User: The target is integration host factor subunit beta: MIRSELIQKIADENPHLTQRHVERIVNTVFEEIIEALARGDRVELRGFGAFSVKARDARVGRNPRTGEAVEVEDKKVPFFKTGKLLRDRLNAK

The starting design is a 74-residue minibinder: MSEEYRRLMDLVVKVAKGMPPEEREEFLFIAGAFAGNILAEERGRLGLPEEVLREIRELRRAFFELLEEKARRQ

Co-folded model of the target and the binder:
Amino acid sequence: MIRSELIQKIADENPHLTQRHVERIVNTVFEEIIEALARGDRVELRGFGAFSVKARDARVGRNPRTGEAVEVEDKKVPFFKTGKLLRDRLNAK
Amino acid sequence: MSEEYRRLMDLVVKVAKGMPPEEREEFLFIAGAFAGNILAEERGRLGLPEEVLREIRELRRAFFELLEEKARRQ
């Protein structure tokens, strides 16, 4: 929802840009984070939280037929975890 | 901490509190990306072409305006 609203706002303000161009601009912000995580870096954001790659149990699975350990191809999915300060503010009455 | 970063944090808290829980995770992810972008620029760590930096700054302005609109509706 918020992503599409941002795209629409940019498109409304810039009628000379195509929808695809607006989407590329929006994606540039995310691509910077994804590239840092692909390098193995953790992205810490003071007061917000941190971006990291989600650790997966699927890196080693079991073949239910043989019980043999099976290596599952890793998919690195970016994950954002709220820090304590932000979480406390969100939960304040 | 810069004024822009602090302002983002304040708006994010206000807006997120008014969101359905299922939309909050995506919202916080997006807000976090903008927070990271602000910090990286403040520290001179963005090695991007000037045209790209201008687009990102315009995108940040638009995001702030969207958050302000959402905050007013609550």

How does it sit on the target?

Expert: Binder helix 1 lies against target Phe48 and Arg89. Helix 2 covers the target's Phe30, Phe51 and Phe80, while helix 3 runs along its Leu6, Ile10 and Val29. The structures and outcomes here all come from computational prediction and assessment of the interface, without measurement.

User: What does phenylalanine in place of binder Met9 do?

Expert: Predicted binding is essentially unchanged. The ring keeps this helix 1 position's contacts with target Gly47 and Phe48 and also reaches Leu85, Leu86 and Arg89, without evident benefit. The starting design remains the current lead.

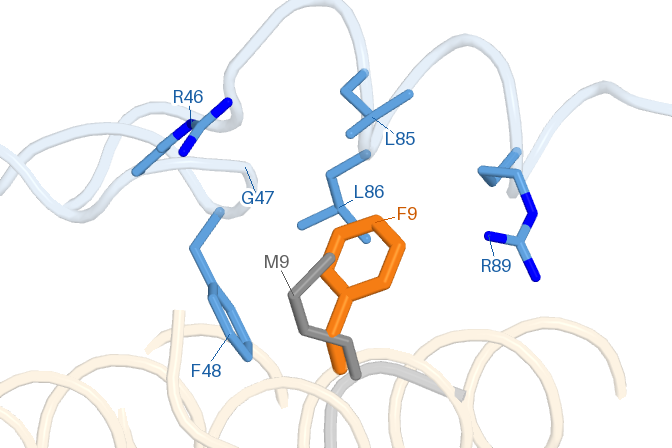
Binder Met9 (gray) becomes phenylalanine (orange) beside target Phe48, Leu85, Leu86 and Arg89 (blue). Throughout, dashed lines are the polar contacts of just the one model drawn; the text counts only contacts that most of the models share.

User: And tyrosine in place of Phe27?

Expert: It ties with the current lead in silico and is not kept. Either ring on helix 2 rests against target Ile2, and the added hydroxyl finds no new partner.

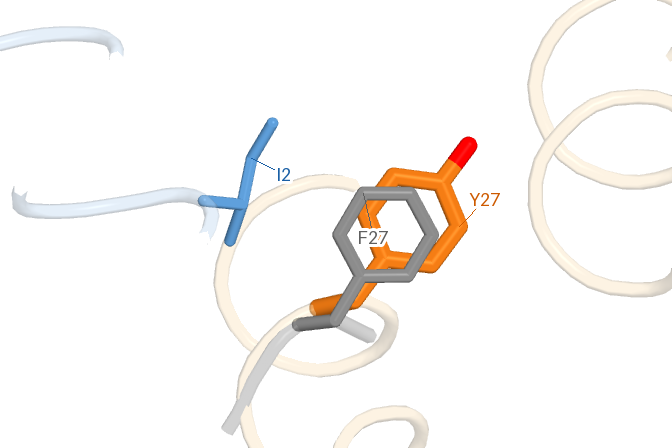
Tyrosine replaces binder Phe27 near target Ile2.

User: What about phenylalanine in place of Glu26, methionine in place of Phe29 and alanine in place of Lys70?

Expert: This variant is predicted to bind far worse and is dropped. It gives up Glu26's hydrogen bond to the backbone of target Met1, Phe29's ring among the target's phenylalanines, and Lys70's salt bridge to target Glu5. Its placement is uncertain, so the new contacts are unknown, and no one mutation can be blamed.

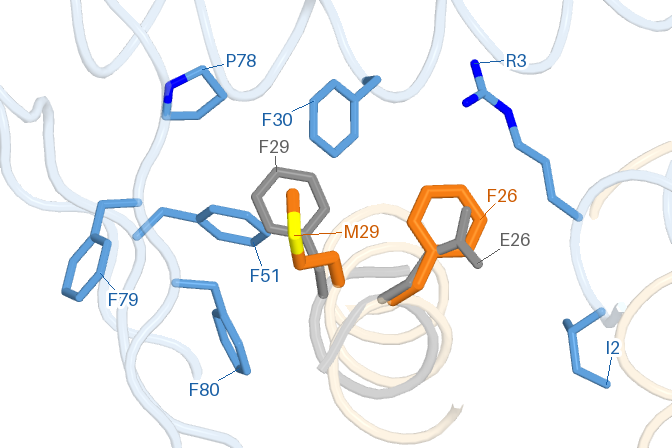
Binder Met29 and Phe26 replace phenylalanine and glutamate, with target Ile2, Phe30, Phe51 and Phe80 shown.

User: How about tyrosine in place of Leu8, tyrosine in place of Phe34 and valine in place of Ala35?

Expert: The trio underperforms in silico, so the current lead stands. Originally, Leu8 and Ala35 meet target Phe48, and Phe34 meets target Leu6. Larger side chains may crowd these spots, but there is no reliable bound model to check that against.

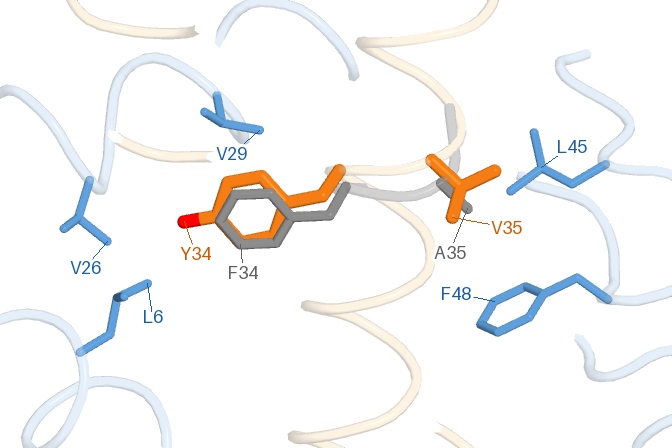
Binder Tyr34 and Val35 replace phenylalanine and alanine, with target Leu6, Leu45 and Phe48 shown.

User: What happens with alanine in place of Gly32 and glutamine in place of Glu69?

Expert: The pair is predicted to bind better and becomes the current lead. Gly32, on helix 2, only grazes the target, whereas alanine's methyl settles against target Phe51 and Phe80. Gln69 gives up a salt bridge to target Lys9. Filling a small hydrophobic gap with a helix-favoring residue is a plausible explanation, though the trial does not separate the mutations.

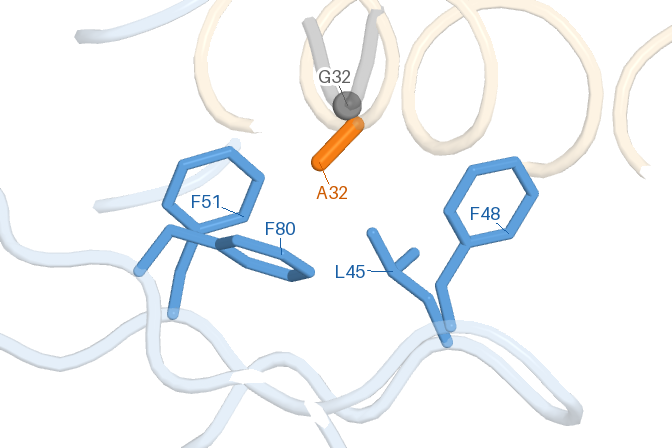
Alanine replaces binder Gly32 near target Phe51 and Phe80.

User: On this background, what does phenylalanine in place of Met9 do?

Expert: Now it outperforms the current lead in silico and is carried forward. The ring again extends beyond target Gly47 and Phe48 to Leu85, Leu86 and Arg89. This time binder Leu28 also gains contact with target Phe80, and binder Phe34 with target Ile33, suggesting that the ring's value depends on how helix 2 sits.

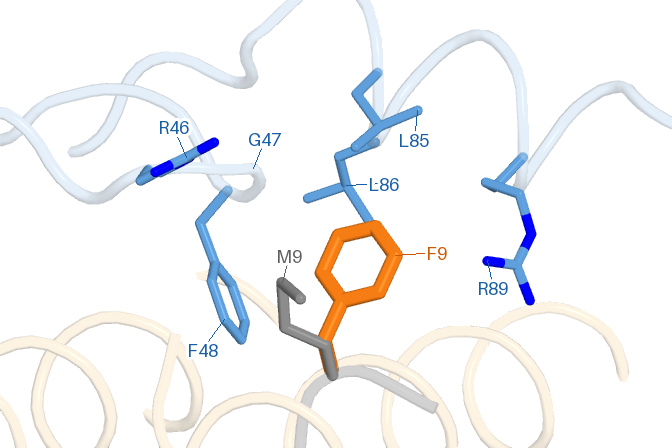
Phenylalanine replaces binder Met9 near target Phe48, Leu85, Leu86 and Arg89.

User: What about glycine in place of Ala16, glutamine in place of Arg45 and phenylalanine in place of Glu58?

Expert: Predicted binding is better, and all three join the current lead. Glu58 has no stable partner, but Phe58 reaches from helix 3 to target Ile10, a suitably nonpolar neighbor. Position 16 still only brushes target Leu90, and loop position 45 stays unengaged. Elsewhere, binder Glu26 gains a hydrogen bond to the backbone of target Ile2, while salt bridges to target Arg89 and Glu13 disappear. The ring may contribute, but it is not tested alone.

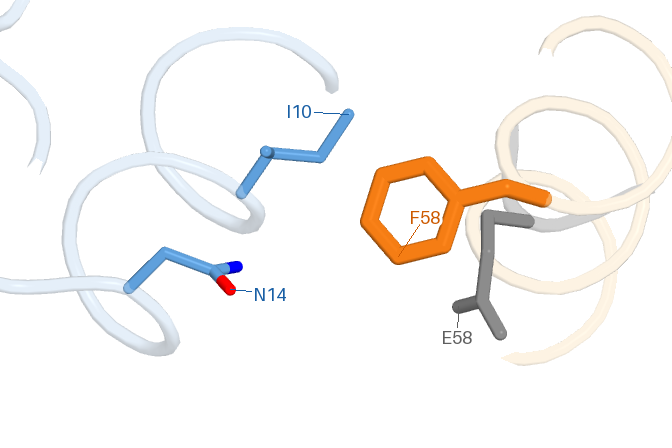
Phenylalanine replaces binder Glu58 near target Ile10 and Asn14.

User: And methionine in place of Ile30 with leucine in place of Ala35?

Expert: That combination is predicted to bind worse and is set aside. Binder Met30 keeps target Arg3 and Phe30 and adds Ile2. Leu35 still touches target Phe48, but binder Tyr5 and Leu8 lose that ring. The bulkier leucine may be displacing helix 1 from it.

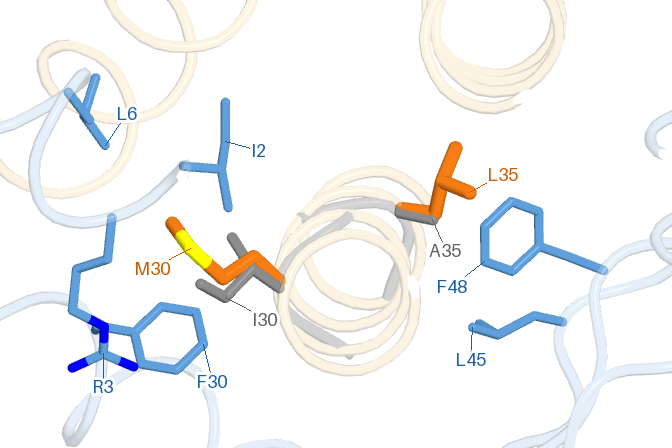
Binder Met30 and Leu35 replace isoleucine and alanine near target Ile2, Arg3, Phe30 and Phe48.

User: What does methionine in place of binder Leu48 do?

Expert: It outperforms in silico, giving a new current lead. In this loop, leucine skims target Glu32 and Arg39, and methionine skims target Glu32 and Ala36. Binder Ala32 also loses touch with target Phe51. These contacts do not explain the gain.

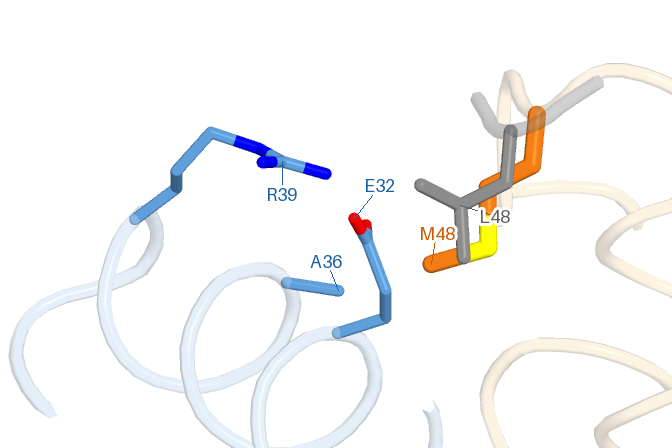
Methionine replaces binder Leu48 near target Glu32, Ala36 and Arg39.

User: How about leucine in place of Ile56 and valine in place of Ala62?

Expert: Binding is predicted to be far worse, so neither is kept. On helix 3, Leu56 retains target Val29 and Ile33, while Val62 spreads from target Ile10 to Leu6 and Lys9. Binder Phe29 and Ala33 lose target Phe30, and Glu65 loses its salt bridge to target Lys9. Either change in shape could shift how the helices sit.

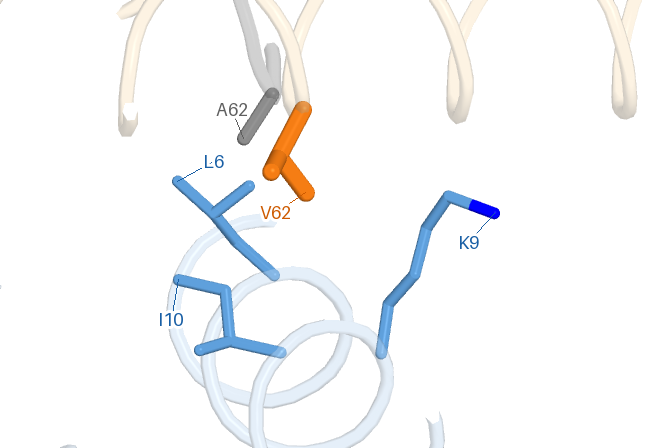
Valine replaces binder Ala62 near target Leu6, Lys9 and Ile10.

User: What happens with glutamate in place of Phe29 and valine in place of Leu59?

Expert: The computed result is about even, and the current lead stays. Glu29 gives up the ring's broad hydrophobic contacts and only grazes target Phe51 and Phe80. Val59 keeps target Val29 but trades Leu6 and Val26 for Ile10. New contacts, from binder Phe34 to target Phe30 and binder Asn37 to target Ile33, may compensate.

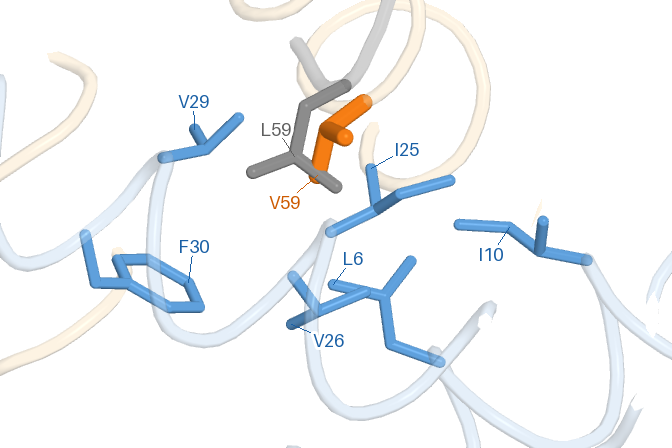
Valine replaces binder Leu59 near target Leu6, Ile10, Val26 and Val29.

User: And phenylalanine in place of Ile30?

Expert: It is predicted to bind about equally well and is not adopted. The ring keeps target Arg3 and Phe30 and adds Ile2 and Leu6. There seems to be room for bulk here, but little reward.

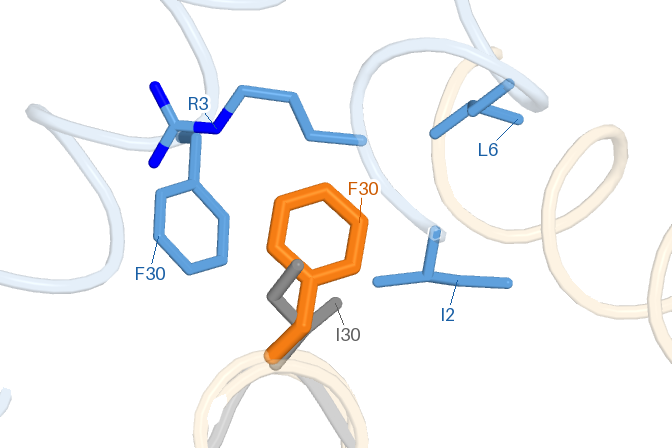
Phenylalanine replaces binder Ile30 near target Ile2, Arg3, Leu6 and Phe30.

User: What about tryptophan in place of Gly36?

Expert: This mutation underperforms in silico and is discarded. Glycine on helix 2 scarcely reaches target Leu37 and Leu45, whereas tryptophan contacts target Glu32, Ile33, Ala36, Val43 and Leu45. However, binder Phe29 loses target Ile34 and Phe79, and binder Phe34 loses target Ile33. The large ring probably disturbs its neighbors' fit.

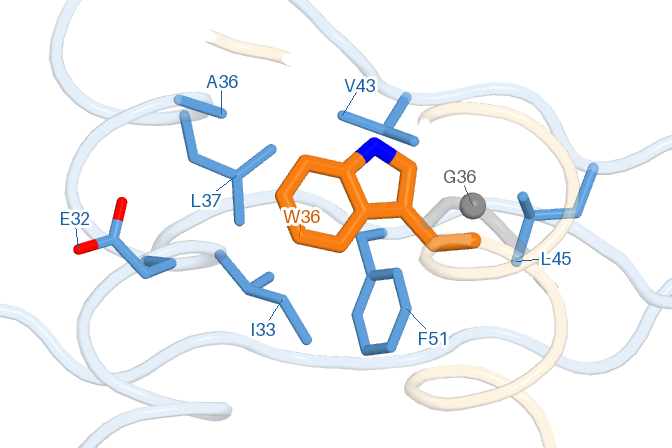
Tryptophan replaces binder Gly36 near target Ile33, Ala36, Val43 and Leu45.

User: What does leucine in place of Phe9 do?

Expert: Predicted binding holds level, and the current lead keeps Phe9. Leucine retains target Gly47 and Phe48 but loses Leu85, Leu86 and Arg89. Binder Asp10 regains its salt bridge to that arginine, perhaps offsetting the loss.

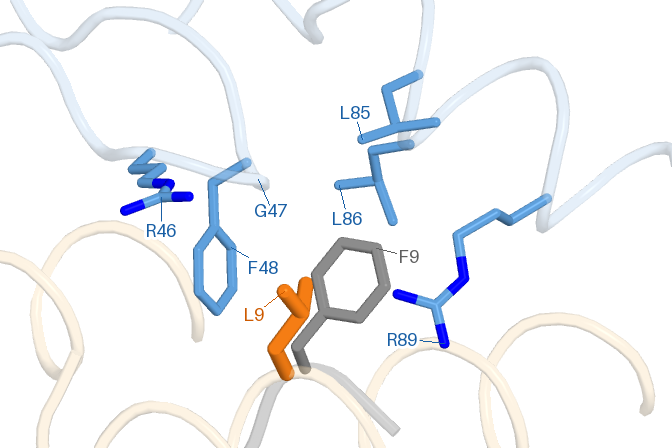
Leucine replaces binder Phe9 near target Phe48, Leu85, Leu86 and Arg89.

User: How about valine in place of Ala32, glutamate in place of Ala33 and valine in place of Phe63?

Expert: They underperform by a wide margin in silico and are dropped. The original residues touch target Phe80, Phe30 and Leu6, respectively. The variant cannot be placed with confidence, so crowding at 32, a buried charge at 33 and a gap at 63 are only possible causes.

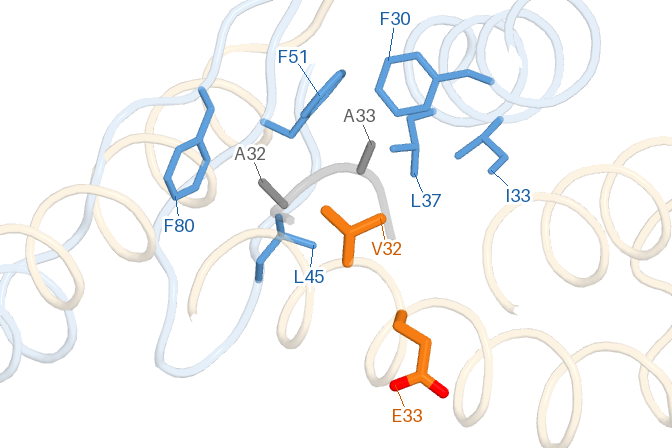
Binder Val32 and Glu33 replace alanines near target Phe30, Phe51 and Phe80, with the variant laid onto the earlier design's pose.

User: And glutamine in place of Leu28, tyrosine in place of Phe29 and phenylalanine in place of Leu59?

Expert: This set is predicted to bind worse, leaving the current lead unchanged. Gln28 exchanges contact with target Phe80 for a hydrogen bond to target Thr82. Tyr29 gains target Phe80 but loses Phe30, Pro78 and Phe79, and Phe59 trades target Leu6 for Ile10 and Ile25. Burying polar groups or fitting the larger ring may be costly, but the trial cannot distinguish these.

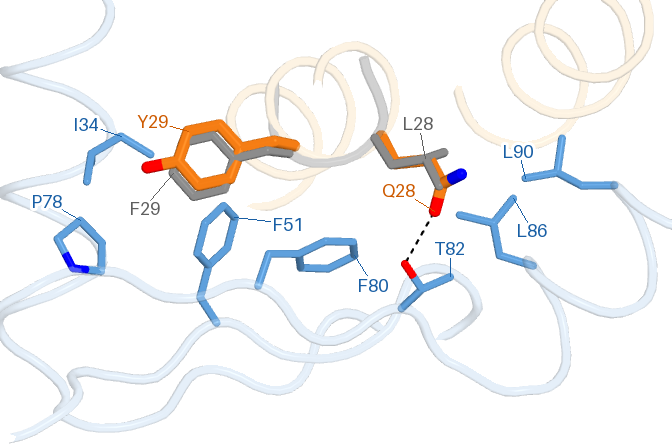
Binder Tyr29 and Gln28 replace phenylalanine and leucine near target Phe51, Phe80, Thr82 and Leu90.

User: Which design is best overall?

Expert: The one carrying Phe9, Gly16, Ala32, Gln45, Met48, Phe58 and Gln69 is predicted to bind far better than the start, with a confidently modelled interface.

Its sequence is: MSEEYRRLFDLVVKVGKGMPPEEREEFLFIAAAFAGNILAEERGQLGMPEEVLREIRFLRRAFFELLEQKARRQ

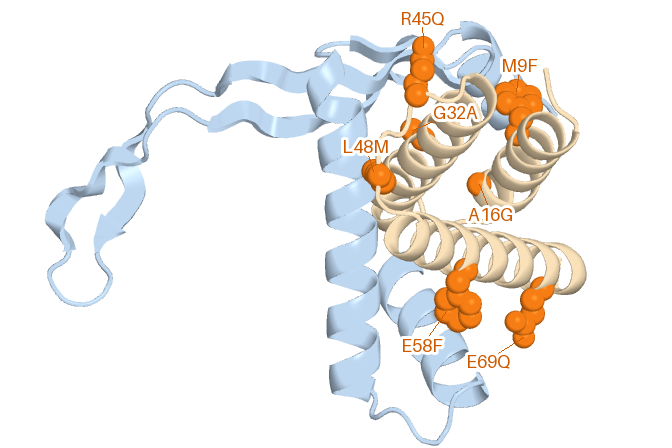
The final complex shows the target in pale blue and the binder in pale orange, with side chains that differ from the start as orange spheres.

User: What does this target want from a binder?

Expert: The predictions favor a mostly hydrophobic face across all three helices. On helix 1, Tyr5, Leu8, Val12 and a nonpolar residue at 9 surround target Phe48. Phenylalanine at 9 helps in one background, though leucine later matches it. Helix 2 meets the target's aromatic patch with larger hydrophobic residues at 28 to 30 and alanines at 32 and 33, although the ring at 29 is dispensable in one pairing. On helix 3, nonpolar residues at 56, 58, 59 and 63 cover target Leu6, Ile10 and Val29.

At the edges, binder Lys17 and Glu26 hydrogen-bond to the target backbone, while Glu65 and Lys70 pair with target Lys9 and Glu5. Methionine is favored at binder position 48, for unclear reasons.

The predictions argue against tryptophan at binder position 36 and, less certainly because those mutations come in groups, against enlarging the alanines at 32, 33, 35 and 62. They favor filling small gaps while preserving the neighbors' fit, since extra contact alone often brings no gain.